Side-chain substitutions in a nanobody against a Bacillaceae PH domain-containing protein

A surface that mixes aromatic and charged side chains makes competing demands on a binder, since removing water from a ring is generally favorable and removing it from a charge is costly. The site considered here, formed mainly by strands of a PH domain-containing protein from Bacillaceae, is such a surface.

Target sequence: MTNHQRHDNHILAKQEIIIIEQKIEWFEKKQVTYQDFIYLYSNSLKTSGHVYPLNEVFDISYRWSKGQIGFLYIHTTGGVRTFHIQSDPRFFISEFRRTSHL

The binder is a 125-residue nanobody with the starting sequence: EVQLVESGGGVVQPGGSLRLSCAASGFTVSSSTMYWYRQAAGIERELIAAISSRGNTYYVDSVKGRFTISRDNSENTMYLQMNSLRAEDTGLYYCARFDPDLYTGTGSTSNLDSWGQGTLVTVSS

Predicted complex (target, then binder):
Amino acid sequence: MTNHQRHDNHILAKQEIIIIEQKIEWFEKKQVTYQDFIYLYSNSLKTSGHVYPLNEVFDISYRWSKGQIGFLYIHTTGGVRTFHIQSDPRFFISEFRRTSHL
Amino acid sequence: EVQLVESGGGVVQPGGSLRLSCAASGFTVSSSTMYWYRQAAGIERELIAAISSRGNTYYVDSVKGRFTISRDNSENTMYLQMNSLRAEDTGLYYCARFDPDLYTGTGSTSNLDSWGQGTLVTVSS
């Protein structure tokens, strides 16, 4: 079976993010955290629930220090998307810049 | 305190040029991603240009090739050079910077501020 190449199916890099949700269970509020990822593809950036063509993403910046929950900022034509991170984003950002020819 | 002051607007005929300035204090222009927005009467504010802290630039299609964003770090000022102006470029122009201290939820669409009332650009014959 001949496989037609689909460039946007290959993950070039990923960045761990933290999803923080508030839930109500048995008369209490609980904070529940999940691990998720932001994926970099050759022509897109995929986040929880959204896909950004790379030509709509003009910067990725961050505020993070080792041992802390920090922030990753994706600057898009539709505004800035903010995510919580718990790991160093610099490799992910470097790969984004290389992929976007920045 | 962070302050951004827009200037350089005015009245110009179609085909003309204007240079807008965004003088900054309270932060360093070269260390921030910064933006130009415009707002025509009765319309939502739209992003028209941006410059990253690394100097990479973005322009919406309607201004690409006509507008140039730049900065002068010694004067801590961002500029928007606007050439070949058209009637649809009329509006109030704001500069903004990304403010990492502004609260946003996960996946939020805005961490920007702008100062004052902007600078008015009117393109009319």
């Amino acid at each position: 079976m001949t496989n037609h190449q689909r460039h946007d199916n290959h993950i070039l890099a990923k960045q761990e993010i933290i999803i923080i949700e508030q839930k109500i269970e048995w008369f209490e509020k609980k904070q529940v955290t999940y691990q998720d990822f932001i994926y970099l593809y050759s022509n897109s950036l995929k986040t929880s629930g959204h896909v950004y063509p790379l030509n709509e993403v003009f910067d990725i910046s961050y505020r993070w220090s080792k041992g802390q929950i920090g922030f990753l900022y994706i600057h898009t034509t539709g505004g800035v998307r903010t995510f919580h991170i718990q790991s160093d984003p610099r490799f992910f950002i470097s790969e984004f810049r290389r992929t976007s020819h920045l | 305190e962070v302050q951004l002051v827009e200037s350089g607007g005015g009245v110009v005929q179609p085909g003309g040029s204007l240079r807008l300035s965004c003088a900054a204090s309270g932060f360093t222009v070269s260390s921030s991603t910064m933006y130009w927005y415009r707002q025509a009467a009765g319309i939502e504010r739209e992003l028209i240009a941006a410059i990253s802290s690394r100097g990479n630039t973005y322009y919406v299609d309607s201004v690409k090739g006509r507008f140039t964003i730049s900065r002068d770090n010694s004067e801590n000022t961002m500029y928007l050079q606007m050439n070949s102006l058209r009637a649809e470029d009329t509006g109030l122009y704001y500069c903004a910077r990304f403010d990492p201290d502004l609260y946003t939820g996960t996946g939020s669409t805005s961490n920007l501020d702008s100062w004052g009332q902007g600078t008015l650009v009117t393109v009319s014959s």

All structures and binding changes are computed, and none is measured in the laboratory. Each design is made from and compared with the best so far, called the working design. Numbering is sequential along each chain and follows no antibody scheme.

Engineered into CDR1 of the starting design, T33->I is predicted to loosen binding. The substitution replaces a small hydroxyl-bearing side chain with a larger nonpolar one, but neither nanobody is placed reliably on the target, so contacts cannot explain the difference. The starting design is kept.

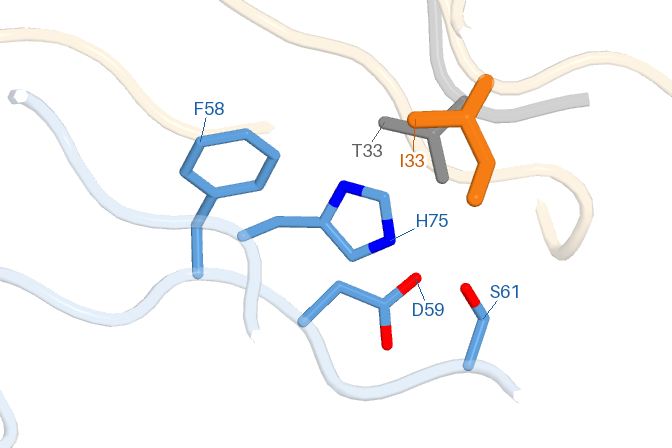
Binder substitution T33->I, with the old side chain in gray, the new one in orange and target F58, D59, S61 and H75 in blue. Only one of the repeated predictions is pictured each time, with dashes for its possible hydrogen bonds; the text follows the consensus of the predictions, so the two can differ.

The D113->A variant, altered in CDR3, is predicted to bind more strongly and becomes the working design. The complex now has a defined arrangement, although A113 makes no consistent contact with the target. The benefit is presumably indirect, perhaps through the shape of the loop or the removal of a negative charge.

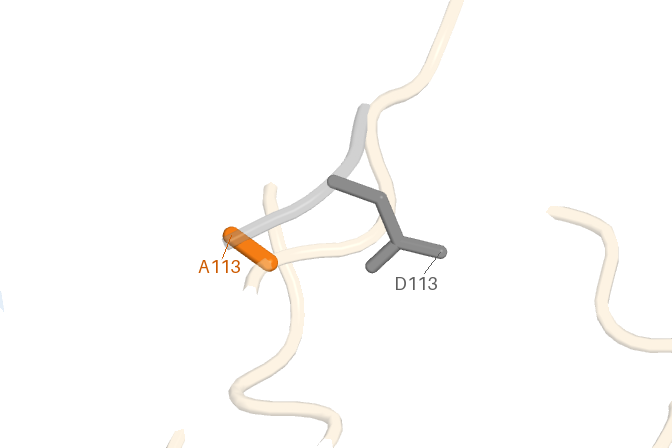
Binder substitution D113->A, with the old binder laid onto the new pose and no target residue near enough to draw.

Together, D101->N and Y103->W within CDR3 disfavor predicted binding, and neither is retained. D101 forms a salt bridge with target R63, which the neutral asparagine only grazes. Y103 rests against target F71 and H84 and hydrogen-bonds to H84, whereas tryptophan keeps only F71. Elsewhere, binder T33 gains a hydrogen bond to target D59, and binder T109 and L112 engage target V80. These gains apparently fall short of the losses, though the cost cannot be assigned to either substitution.

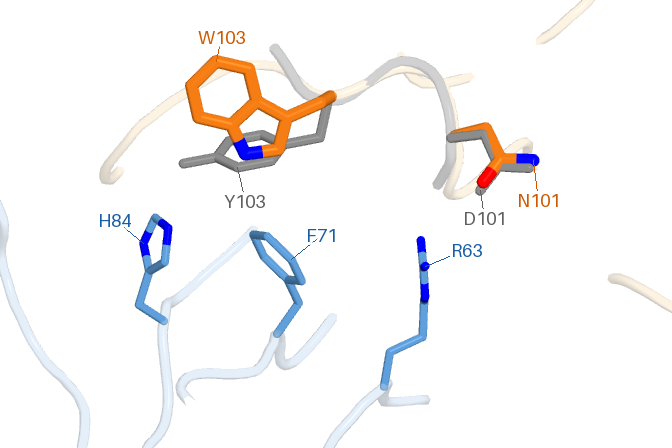
Binder substitutions Y103->W and D101->N, with target R63, F71 and H84.

Introduced into the working design, Y103->P roughly preserves predicted binding. Proline gives up the tyrosine's contacts with target F71 and H84. Meanwhile binder T33 gains a hydrogen bond to target D59, and binder N56 and T109 settle against target L102 and R81, respectively, which may compensate. With no clear improvement, tyrosine stays.

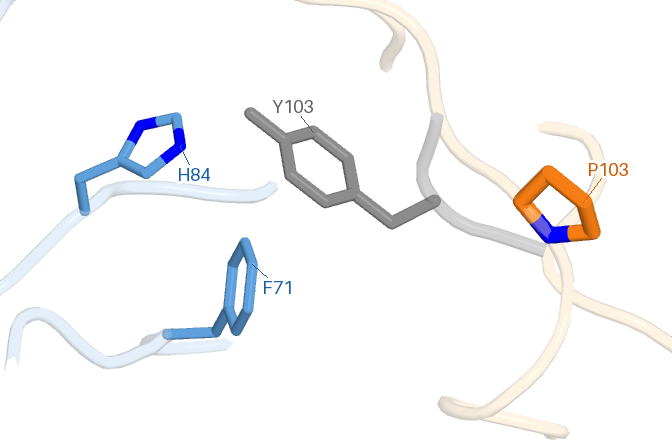
Binder substitution Y103->P, with target F71 and H84.

The CDR3 variant F98->Y is predicted to bind far less strongly than the working design. F98 sits against target Y73, H75 and V80, and with tyrosine the nanobody no longer has a reliable placement. The only addition is a hydroxyl, which suggests that this patch lacks either the room or a hydrogen-bonding partner for it. F98 is kept.

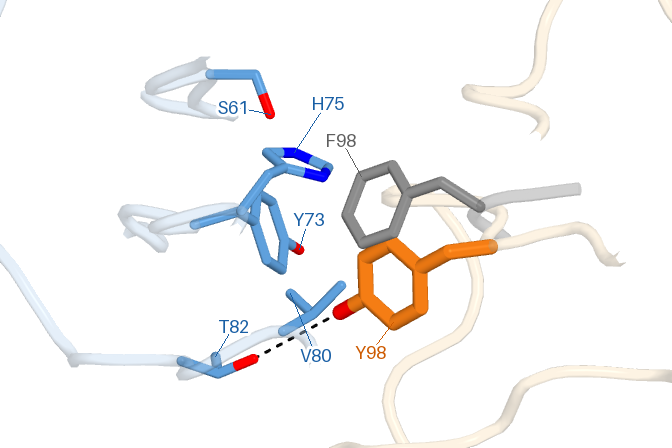
Binder substitution F98->Y, with target S61, Y73, H75, V80 and T82.

R54->A in CDR2, combined with F98->W in CDR3, disfavors modelled binding and is set aside. R54 lies against R97 on a target helix, so alanine would remove both a like-charge pairing and a packing contact. Tryptophan puts a larger ring where F98 meets target Y73, H75 and V80. Crowding is plausible, but the variant's position on the target is uncertain and the two effects cannot be separated.

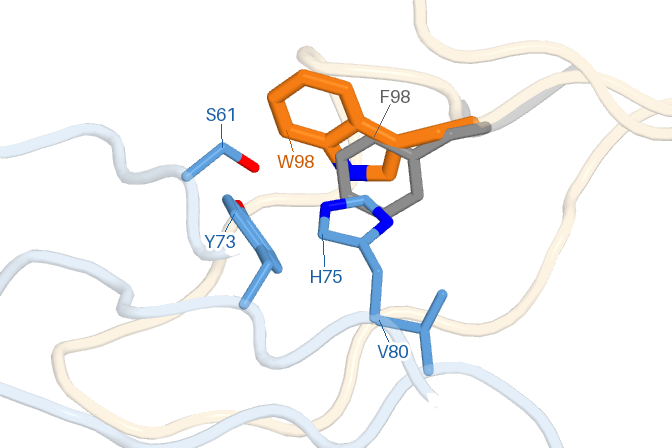
Binder substitution F98->W, with the variant laid onto the earlier design's pose beside target S61, Y73, H75 and V80.

Built into the working design, Y58->R in CDR2 and T109->L in CDR3 are predicted to loosen binding greatly. Binder Y58 lies against target F58 and T77, and binder T109 against target T82, while the variant has no dependable binding geometry. Exchanging an aromatic ring for a charge beside a phenylalanine could be costly, as could the extra bulk of leucine. Neither is tested alone, and both are dropped.

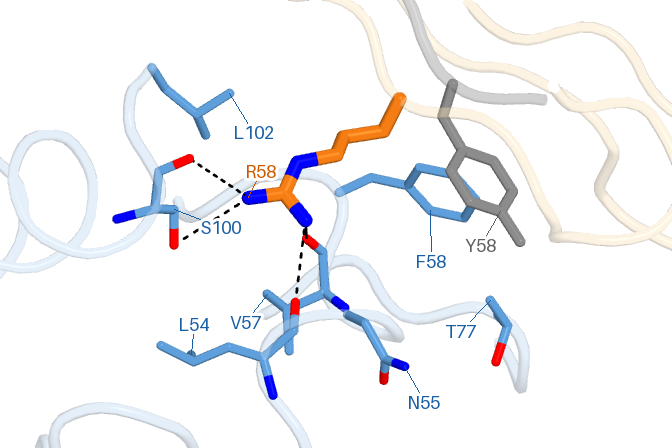
Binder substitution Y58->R, with target L54, N55, V57, F58, T77, S100 and L102.

The CDR2 variant S53->Q is expected to bind about as strongly as the working design. Serine has no persistent target contact, and the longer glutamine only just reaches target D59. Binder Y103 also gains contact with target T82, but these additions appear to count for little, and serine remains.

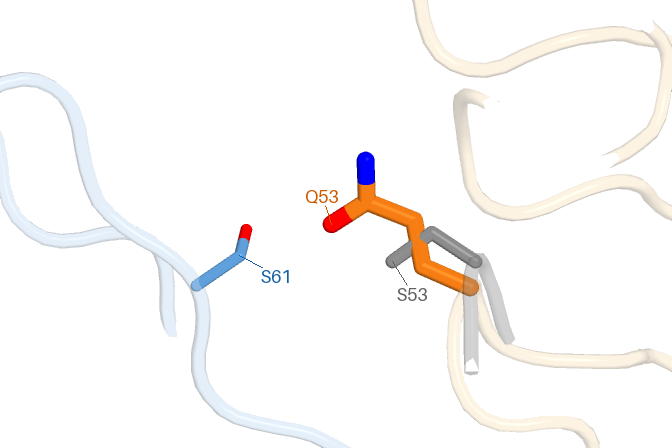
Binder substitution S53->Q, with target S61.

Y103->F within CDR3 has an essentially neutral influence on predicted binding and is not adopted. The ring still meets target F71, but both the packing and the hydrogen bond with target H84 disappear. As with proline, the result suggests that the H84 contact is dispensable.

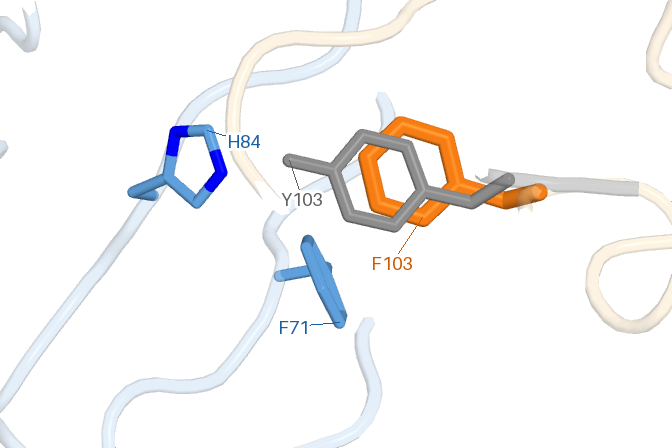
Binder substitution Y103->F, with target F71 and H84.

Engineered into CDR2, N56->Y leaves computed binding about the same. Asparagine only brushes L102, the target's last residue, whereas tyrosine lies firmly against it. Covering a leucine with a ring is chemically reasonable, but contact with a possibly mobile chain end may be worth little. The working design keeps N56.

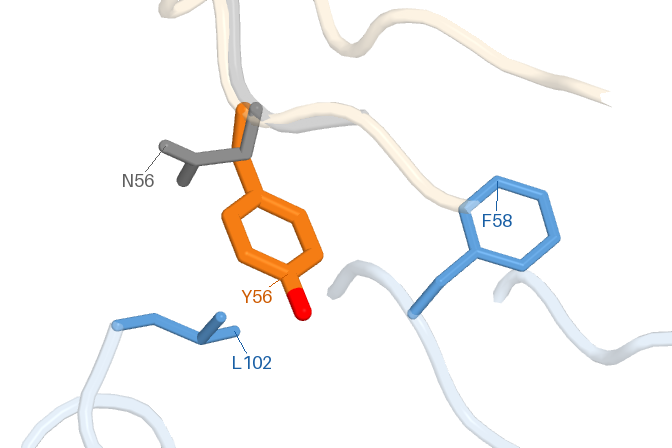
Binder substitution N56->Y, with target F58 and L102.

The variant carrying T33->I in CDR1 and P100->D in CDR3 is predicted to bind far more strongly and becomes the working design. T33 makes only glancing contact with target D59 and H75, while I33 packs against H75. D100 keeps the proline's packing with target R63 and Y73, and adds a salt bridge and a backbone hydrogen bond to R63 as well as a hydrogen bond to Y73. Unlike proline, aspartate offers a backbone NH and a carboxylate, the latter well suited to neighboring arginine and tyrosine side chains.

The surrounding contacts also shift. Binder Y103 gains a backbone hydrogen bond to target R63 and contact with target Y73, and binder N56 closes onto target L102. Binder D101 loses its salt bridge with R63, and framework residue L47 its contact with target F58. The polar network around D100 is a plausible source of the gain, but P100->D is not tested alone, and the earlier setback with T33->I comes from a different, poorly placed design. The credit therefore belongs to the pair.

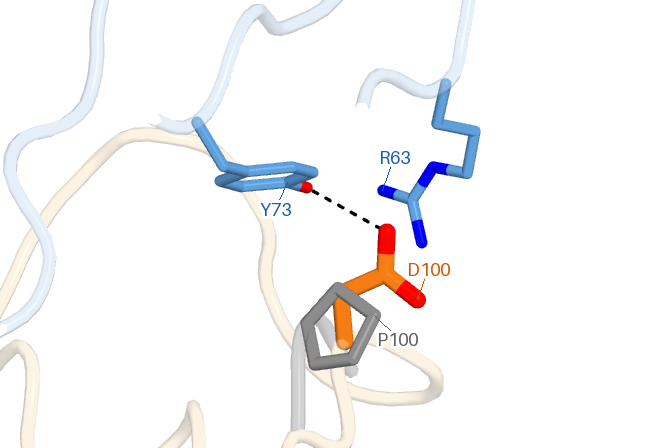
Binder substitution P100->D, with target R63 and Y73.

S52->T within CDR2 favors predicted binding and is carried forward. Serine packs against target D59, and threonine keeps that contact while also reaching target F58. The added methyl group probably fills a small space beside the aromatic ring without sacrificing the hydroxyl near the acidic residue.

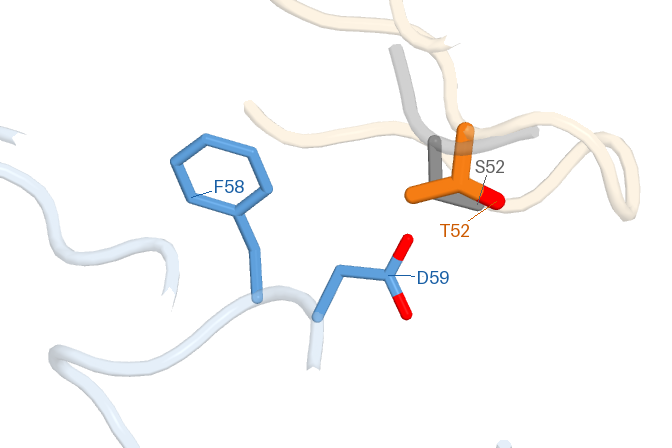
Binder substitution S52->T, with target F58 and D59.

Introduced into this updated working design, Y103->F approximately preserves predicted binding. Y103 now lies against target F71, Y73 and T82, with a hydrogen bond to T82 and a backbone hydrogen bond to target R63. Phenylalanine keeps everything except the hydrogen bond to T82, so the hydroxyl again seems to add little, even with a different partner. Tyrosine is retained.

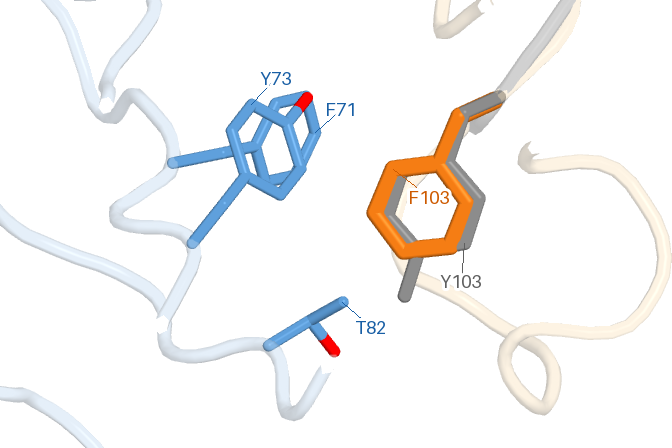
Binder substitution Y103->F, with target F71, Y73 and T82.

The variant with Y35->W in CDR1 and T104->P in CDR3 is predicted to bind far less strongly and is discarded. Both positions gain contact locally: W35 adds target V80 to the tyrosine's contact with target F58, and P104 presses on target F71, which threonine only skims. However, binder Y103 loses its packing with target F71 and Y73 and its backbone hydrogen bond to target R63, although binder D101 regains its salt bridge with R63. The larger ring or the constrained proline backbone may displace CDR3, but the paired change does not show which.

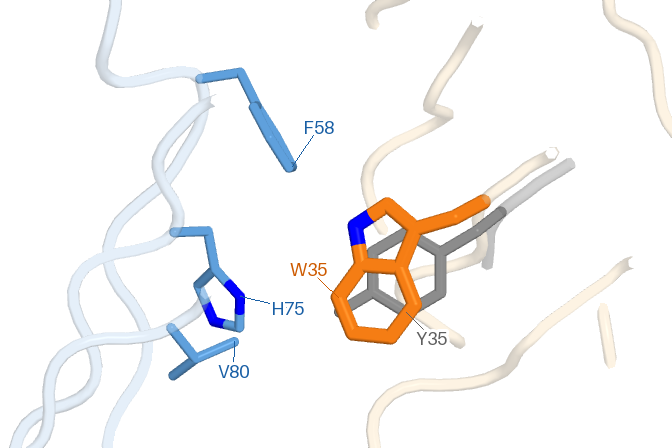
Binder substitution Y35->W, with target F58, H75 and V80.

S31->T within CDR1 has no appreciable influence on modelled binding. Neither side chain stays in contact with the target, so the added methyl group, unlike that at binder position 52, presumably has nothing to pack against. S31 stays.

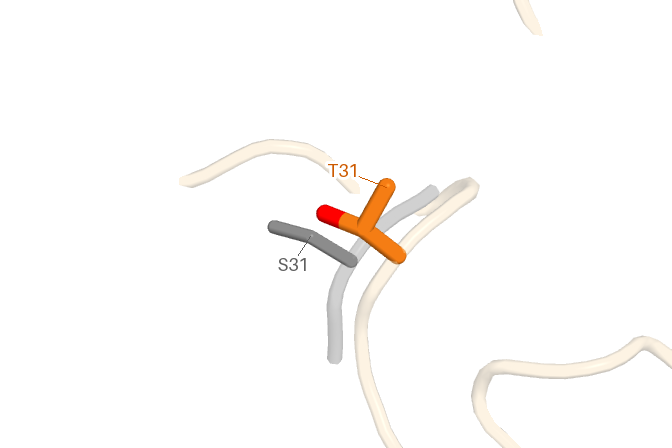
Binder substitution S31->T, with no target residue near enough to draw.

Engineered into CDR3 of the working design, F98->T is predicted to loosen binding greatly. The ring that meets target Y73, H75 and V80 gives way to a short polar side chain, and the complex can no longer be modelled with confidence. Threonine probably cannot cover this patch. Taken with the tyrosine and tryptophan designs, the result suggests a need for a nonpolar side chain of closely matched size, and F98 remains.

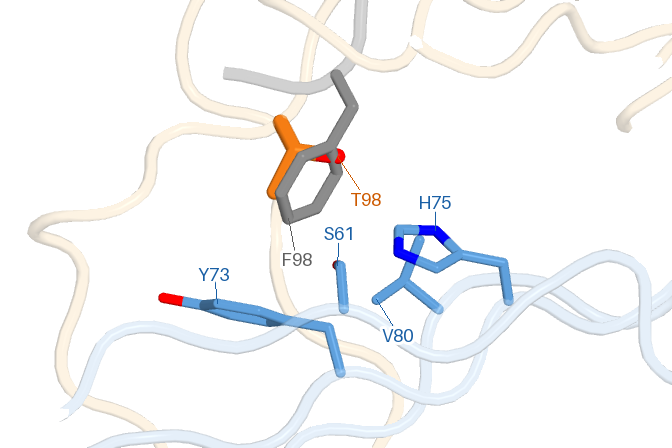
Binder substitution F98->T, with target S61, Y73, H75 and V80.

The best design overall carries T33->I, S52->T, P100->D and D113->A. It is predicted to bind far better than the starting design, and its interface is modelled with moderate confidence.

Final sequence: EVQLVESGGGVVQPGGSLRLSCAASGFTVSSSIMYWYRQAAGIERELIAAITSRGNTYYVDSVKGRFTISRDNSENTMYLQMNSLRAEDTGLYYCARFDDDLYTGTGSTSNLASWGQGTLVTVSS

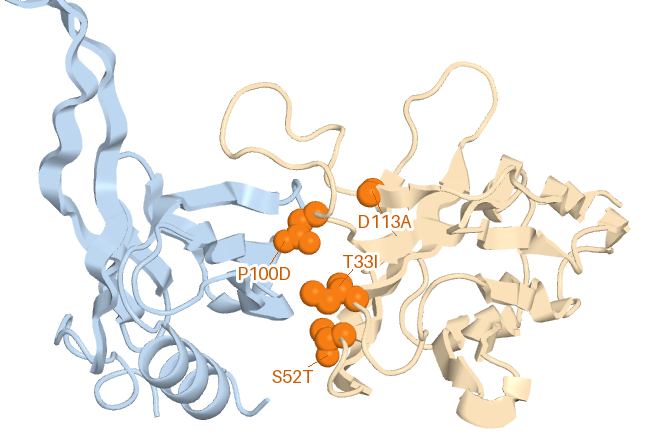
The whole final complex, with the target in pale blue, the binder in pale orange and the side chains that differ from the start as orange spheres.

The predictions favor a binder that covers the target's aromatic surface and supplies a polar partner for target R63. In CDR3, they favor phenylalanine at position 98 against target Y73, H75 and V80, with binder L112 also meeting Y73 and V80. They favor aspartate at 100, bonded to target R63 and Y73, in combination with isoleucine at 33 against target H75, and alanine over aspartate at the noncontacting position 113. Binder position 103 accepts either tyrosine or phenylalanine against target F71, Y73 and T82. Target F58 is surrounded in the final model by binder Y35, A50, T52, Y58 and, once again, L47, with threonine preferred to serine at 52.

The predictions argue against adding a hydroxyl to binder F98 or replacing it with a small polar residue. They also disfavor the pairs R54->A with F98->W, D101->N with Y103->W, Y58->R with T109->L, and Y35->W with T104->P, without identifying the responsible member. The larger side chains tried at binder positions 31, 53 and 56 bring no clear predicted gain, even where they add contact.